Engineer: A tyrosine on one of the target's helices meets side chains from two helices of our 77-residue minibinder. The target is a TraR/DksA family transcriptional regulator from Cytomitobacter.

Target sequence: MNKLDKKTILAFKVKLEKMKHELTIEIQQNASQYYKERSSEELEHITNSLNDEIFIAEQNKKAEMLKQIQFALLRIKNGVYGICPKTGELINIARLKANPTALCNIKSQPNQEKNFTYSRHFNNI

Starting binder: MSKSEEKLVEVIEEVFEALENGDIEKMSELLEKLAKIMKNMDKDTAEKIIKKTGNSPAVKIVMIILFALVEAFLKDD

Predicted starting complex, target first:
């Protein structure tokens, strides 16, 4: 009674797999473009160091989102998706529709889930 | 060097070829191979081998990013 039905879980699995695929392709495309641009030019240590830090930070945020997506997919595989690991409560479906990687209900603002990287990474990618 | 370590070096070299060619489909295939090899390998050993494959700033940066992708794939098993 206090779990998502099988059809609803399947819909979230499809969405999570699409998100994983699209984000994985985006990171790979950005890495390939970066590599080709840097390998075809003479390196200037000073002129490029800040752009490198920004680029790394942007891709790392996307990679952290991938970890969250993969964790949600693992929870689907293990039959615990939609259940908060801290409280054991069912996550509101509206919250899962807005953020399929959500781990818990926070009756206060999404800011309490800032201790979990999911909402922050979606907003910052 | 063990057979797993030799395979890791081979796959990393293929990754750099795919990066140069912009072959995203091949990169995805290789990243899955990397994840499987690294799942059965000590993390410190894998990082040491990855660092040995290139010393240029561009190589180091790309490997940081691709390693993050590989870590995401390690949870598929």
């Amino acid at each position: 009674m206090n779990k998502l039905d099988k059809k609803t879980i399947l819909a979230f699995k499809v969405k999570l797999e699409k998100m994983k695929h699209e984000l994985t392709i985006e990171i790979q495309q950005n890495a390939s473009q970066y590599y080709k641009e840097r390998s075809s030019e003479e390196l200037e240590h000073i002129t490029n160091s800040l752009n490198d830090e920004i680029f790394i930070a942007e891709q790392n945020k996307k990679a952290e989102m991938l970890k969250q997506i993969q964790f949600a997919l693992l929870r689907i595989k293990n039959g615990v998706y939609g259940i908060c690991p801290k409280t054991g409560e069912l996550i509101n479906i509206a919250r899962l529709k807005a953020n399929p990687t959500a781990l818990c209900n926070i009756k206060s603002q999404p800011n309490q889930e800032k201790n979990f990287t999911y909402s922050r990474h979606f907003n910052n990618i | 060097m063990s057979k797993s370590e030799e395979k890791l070096v081979e796959v990393i070299e293929e990754v750099f070829e795919a990066l140069e060619n912009g072959d995203i489909e091949k990169m995805s295939e290789l990243l899955e191979k990397l994840a499987k090899i690294m799942k059965n390998m000590d993390k410190d050993t894998a990082e040491k081998i990855i660092k040995k494959t290139g010393n240029s700033p561009a190589v180091k940066i790309v490997m940081i990013i691709l390693f993050a992708l590989v870590e995401a794939f390690l949870k598929d098993d």

Analyst: That is the target's Tyr35, which touches binder Phe16 and Val62. All structures and binding changes here are computed predictions, not measurements.

Engineer: What does A72V+L74M do in helix 4?

Analyst: It gives a better predicted binder, which becomes the parent sequence. Binder Ala72 touches target Leu66; the larger valine also reaches Lys67 and makes a backbone hydrogen bond with Gln70. Binder position 74 has no steady contact either way, so fuller packing by valine is plausible, though neither mutation is isolated.

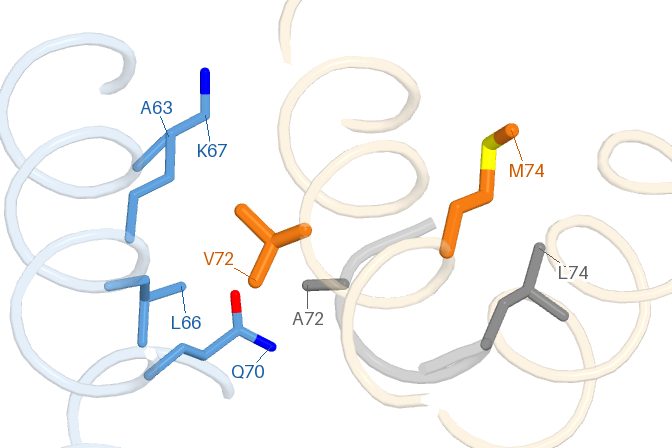
A72V+L74M near target Leu66, Lys67 and Gln70, with old side chains gray, new ones orange and target residues blue. In every panel, a dashed line is a polar contact in that particular model; the description keeps to bonds found in a majority of the models.

Engineer: And L19A+E20K+S28T+K43E?

Analyst: These are expected to help, and all are carried forward. In helix 1, binder Ala19 gives up leucine's contacts with target Ala31 and Tyr35 but keeps its backbone hydrogen bond to Ser32. Binder Lys20 still touches target Tyr35, and Thr28 preserves the hydrogen bonding to target Gln28. In helix 3, Glu43 newly meets target Tyr118 and hydrogen bonds to His121, which may contribute.

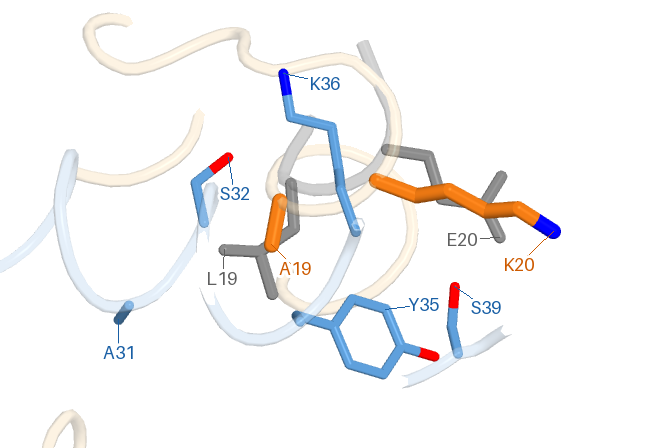
L19A+E20K beside target Ala31, Ser32 and Tyr35.

Engineer: What about A19P+G22H+T28E+D77E?

Analyst: The variant is a far poorer predicted binder, with no reliable placement on the target. In the parent sequence, Ala19 and Thr28 hydrogen bond to target Ser32 and Gln28. Proline may distort helix 1, and glutamate may be too long to replace threonine, but the loop mutations could matter too.

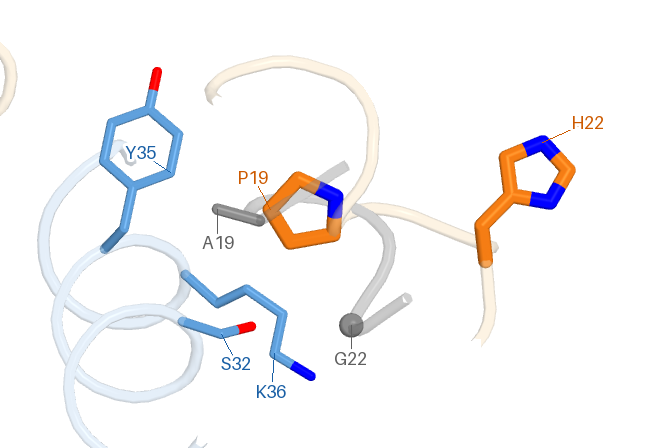
A19P+G22H laid onto the parent's pose, near target Ser32, Tyr35 and Lys36.

Engineer: How does I24T+A58F+V72Q+K75W fare?

Analyst: It is expected to hurt badly, and no convincing complex emerges. Binder Ile24 normally rests against target Gln28 and Gln29, and Val72 against target Leu66. Making both polar probably weakens that packing, though the new aromatic rings may share the blame.

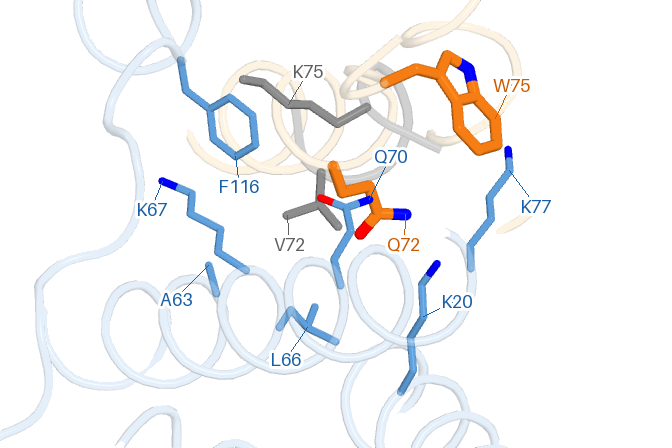
V72Q+K75W overlaid on the parent's pose, near target Leu66, Lys67 and Gln70.

Engineer: Take I50Y+G54R+I61V+I64M.

Analyst: Predicted binding is about the same, so the parent sequence stays. In helix 4, the shorter Val61 loses target Asp52 but holds Tyr34, Phe55 and Ile56, while binder Met64 settles against target Ile56 and Ile125. Binder Tyr50 keeps isoleucine's partners, and Arg54 finds no steady one.

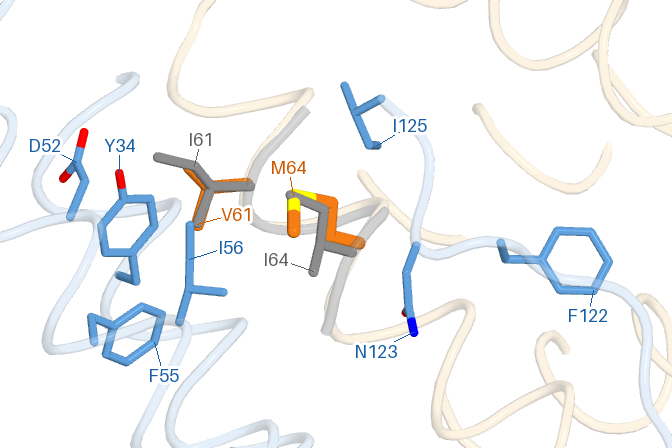
I61V+I64M with target Tyr34, Asp52, Phe55, Ile56 and Ile125.

Engineer: What comes of A58S+F67I+L69Y+K75S?

Analyst: A much poorer predicted binder, whose position on the target is uncertain. The parent's Leu69 lies against target Thr24 and Gln28, and its Phe67 against target Phe122. Tyrosine may crowd the first site and isoleucine forfeit aromatic packing at the second, but the mutations cannot be separated.

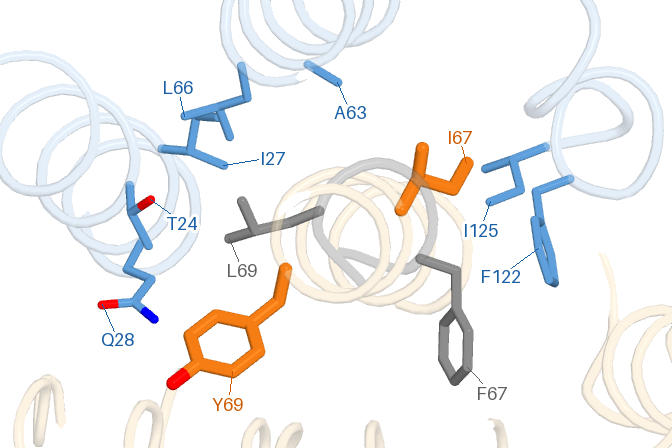
L69Y+F67I near target Thr24, Gln28 and Phe122.

Engineer: And I65E alone?

Analyst: It is expected to hurt severely, leaving no dependable binding arrangement. Binder Ile65, in the middle of helix 4, sits against target Phe55 and Gln59. Glutamate would probably bury a charge beside an aromatic ring, shedding water with little compensation.

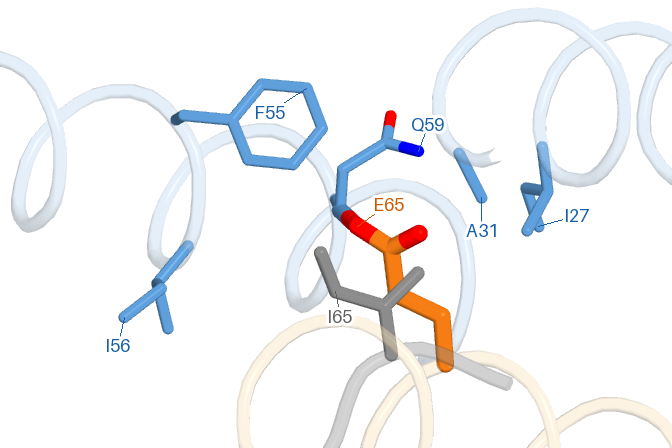
I65E among target Phe55, Ile56 and Gln59.

Engineer: What does D76E do?

Analyst: It leaves predicted binding essentially unchanged and is not kept. At the end of helix 4, Asp76 forms a salt bridge with target Lys20 and a hydrogen bond with target Gln70. Glutamate retains only the bridge, suggesting that the hydrogen bond is dispensable.

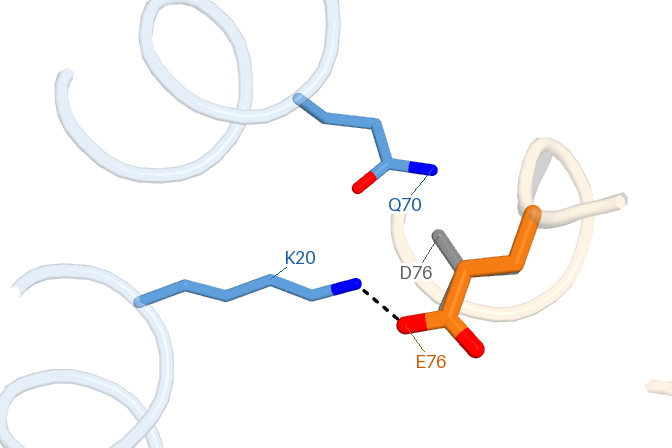
D76E with target Lys20 and Gln70.

Engineer: How about E47Y+P57H+I61Y+D77V?

Analyst: The set is expected neither to help nor to hurt, so the parent sequence stands. Binder Tyr61 keeps target Tyr34, Asp52 and Ile56 but loses Phe55. His57 drops proline's contact with target Thr47, and Val77 gives up a salt bridge to target Lys77. Gains such as binder Tyr47 reaching target Phe122 may offset these losses.

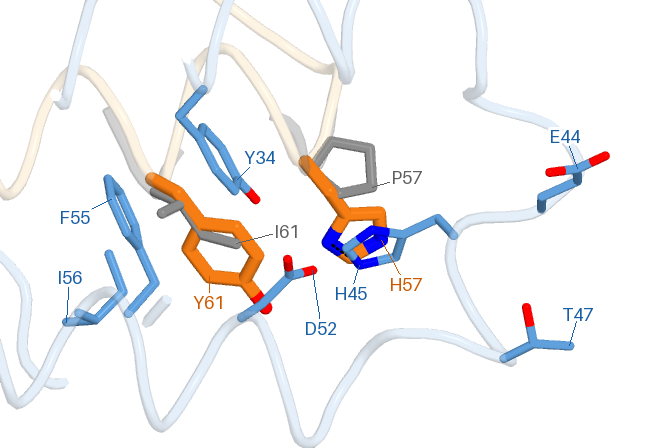
I61Y+P57H near target Tyr34, Thr47, Asp52 and Phe55.

Engineer: And E43D+E47M, in helix 3?

Analyst: This is a comparable predicted binder, and it is set aside. Binder Asp43 hydrogen bonds to target Tyr118 in place of His121, while binder Met47 touches both rings. This patch seems to accept different arrangements.

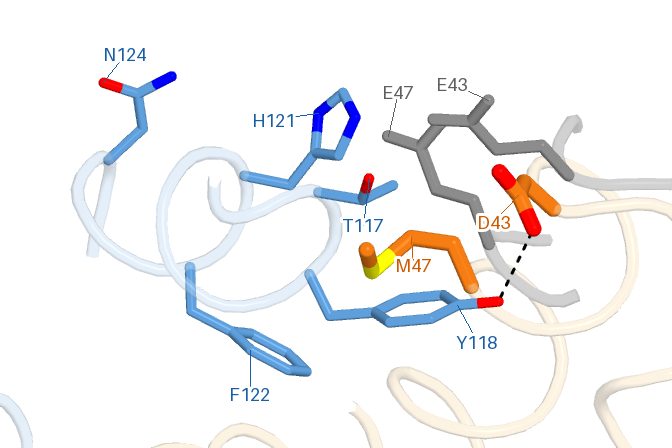
E43D+E47M beside target Tyr118 and His121.

Engineer: What happens with F16A+A46M+V72I+M74L?

Analyst: It is a far poorer predicted binder. Binder Phe16 lies against target Tyr35, which alanine only grazes. Ile72 keeps target Leu66 but loses the backbone hydrogen bond to Gln70, and Leu74 lacks the contact Met74 makes with target Tyr118 in the current parent. Binder Met46 has no lasting partner. Losing the aromatic pairing is a plausible cause, though it is not isolated.

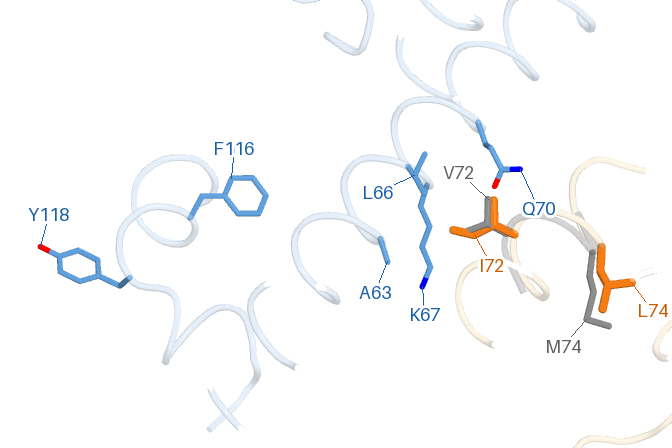
V72I+M74L near target Leu66, Gln70 and Tyr118.

Engineer: What about P57R?

Analyst: That mutation is expected to help, and it joins the parent sequence. At the start of helix 4, proline touches target Thr47. Arginine instead reaches target Ser49 and forms a salt bridge with Asp52. A long, positive side chain appears to suit this acidic spot, where the shorter histidine of the earlier variant makes no steady contact.

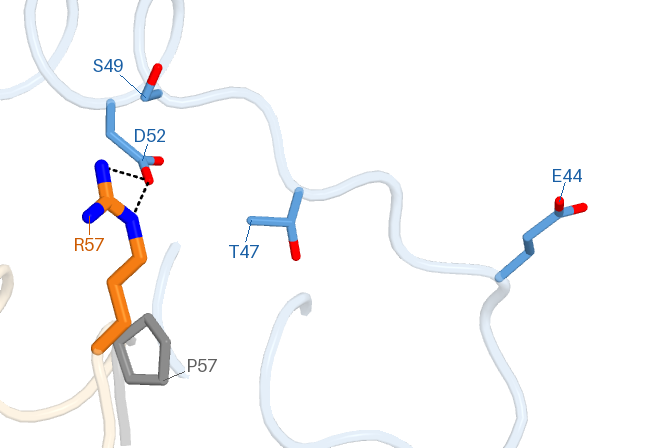
P57R with target Thr47, Ser49 and Asp52.

Engineer: And I24T+T28Y+M63L+D76P?

Analyst: Together they are expected to hurt greatly, and the binder cannot be placed with confidence. The parent's Ile24 covers target Ile25, Gln28 and Gln29, and its Thr28 hydrogen bonds to target Gln28. Shrinking one and enlarging the other may spoil that fit. Pro76 also removes the charge paired with target Lys20 and may disturb helix 4.

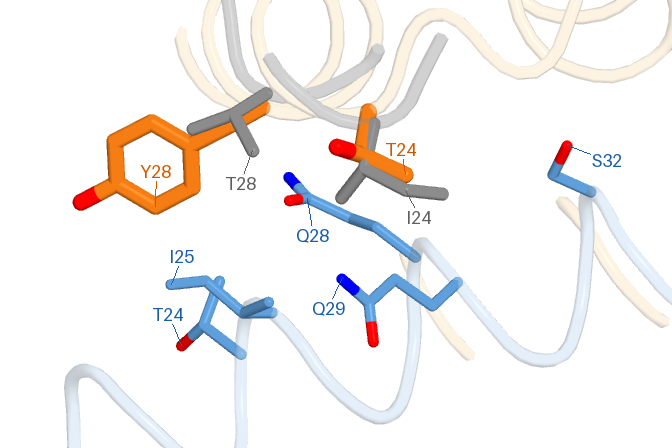
I24T+T28Y facing target Ile25, Gln28 and Gln29.

Engineer: How does A58E+D76E compare?

Analyst: Predicted binding stays about level, and neither is adopted. Binder Ala58 touches target Arg38; glutamate adds target Tyr34 and Tyr35 but forms no salt bridge with the arginine. Binder Glu76 again keeps target Lys20 and loses Gln70.

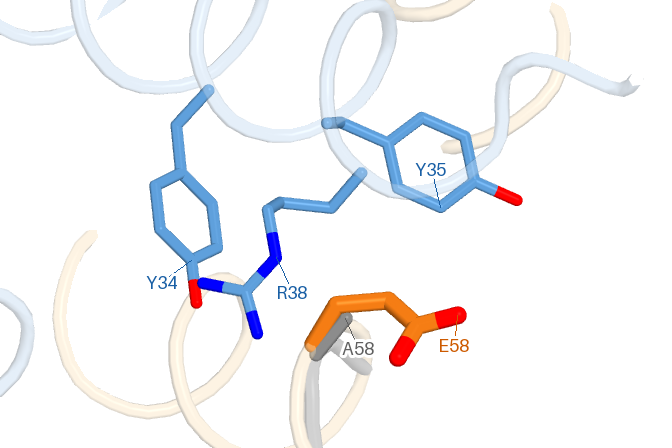
A58E beside target Tyr34, Tyr35 and Arg38.

Engineer: What of A19Q+K20L+A58Y+I61R?

Analyst: The result is a much poorer predicted binder with no trustworthy docking. The parent's Ile61 nestles among target Tyr34, Asp52, Phe55 and Ile56. Variants with valine or tyrosine there hold up, so arginine's charge may suit this largely nonpolar patch poorly, despite the aspartate. Added bulk at binder positions 19 and 58 could also crowd target Ser32 and Arg38.

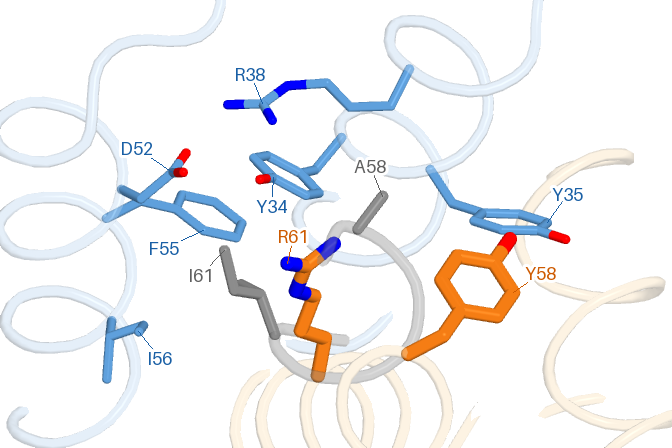
I61R+A58Y laid onto the parent's pose, near target Tyr34, Arg38, Asp52 and Phe55.

Engineer: And D76E+D77N?

Analyst: Little change in binding is expected, so the parent sequence remains. Binder Glu76 holds the salt bridge to target Lys20 without the bond to Gln70. The binder's terminal residue goes from no steady contact to merely brushing target Lys77.

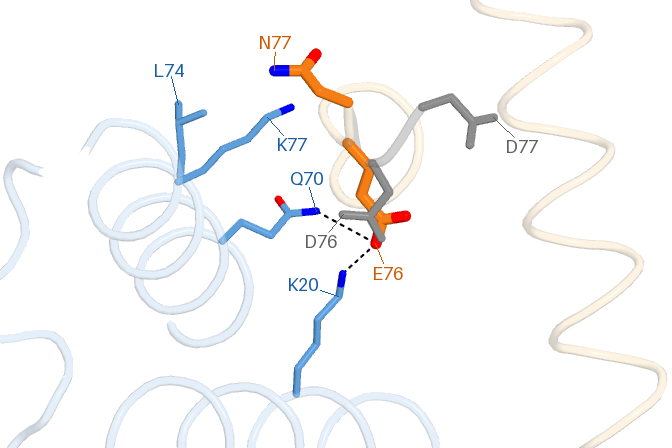
D76E+D77N near target Lys20, Gln70 and Lys77.

Engineer: What does A58E do by itself?

Analyst: It makes a similar predicted binder and is not retained. Glutamate keeps alanine's contact with target Arg38 and adds Tyr35, again without a salt bridge. Neighbouring opposite charges do not guarantee a gain.

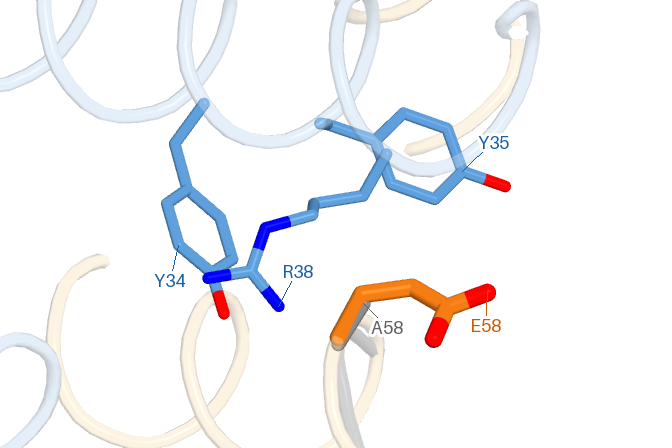
A58E with target Tyr34, Tyr35 and Arg38.

Engineer: Which design comes out best overall?

Analyst: The one carrying L19A+E20K+S28T+K43E+P57R+A72V+L74M. It is a far better predicted binder than the start, with a confidently modelled interface.

Its sequence: MSKSEEKLVEVIEEVFEAAKNGDIEKMTELLEKLAKIMKNMDEDTAEKIIKKTGNSRAVKIVMIILFALVEVFMKDD

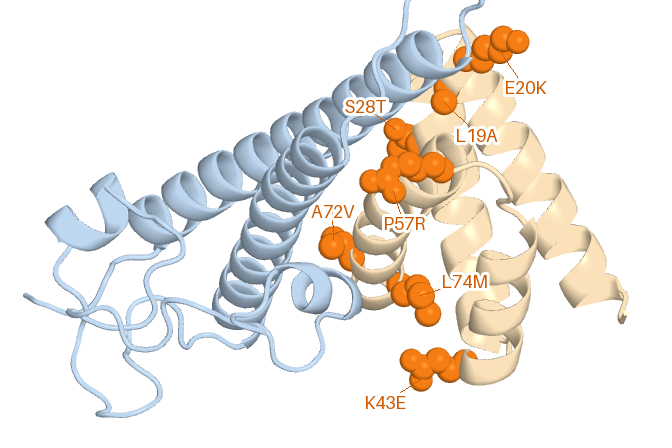
The whole final complex, with the target pale blue, the binder pale orange and side chains that differ from the start as orange spheres.

Engineer: So what does this target want from a binder?

Analyst: The predictions favor a nonpolar face on helix 4: Ile65 against target Phe55, Ile61 by target Tyr34 and Ile56, Leu69 by target Thr24, and Val72 on target Leu66. Salt bridges flank that face, from Arg57 to target Asp52 and from either acidic residue at 76 to target Lys20. On helices 1 and 2, they favor aromatic Phe16 against target Tyr35, with alanine at 19 by target Ser32, and nonpolar Ile24 and a small hydroxyl side chain at 28 around target Gln28.

The firmest lessons, from single mutations, are to use arginine at binder position 57 and avoid negative charge at 65. More tentatively, the combined variants argue against stripping the ring from 16, prolines at 19 or 76, polar residues at 24 or 72, arginine at 61, and extra bulk at 28 or 69.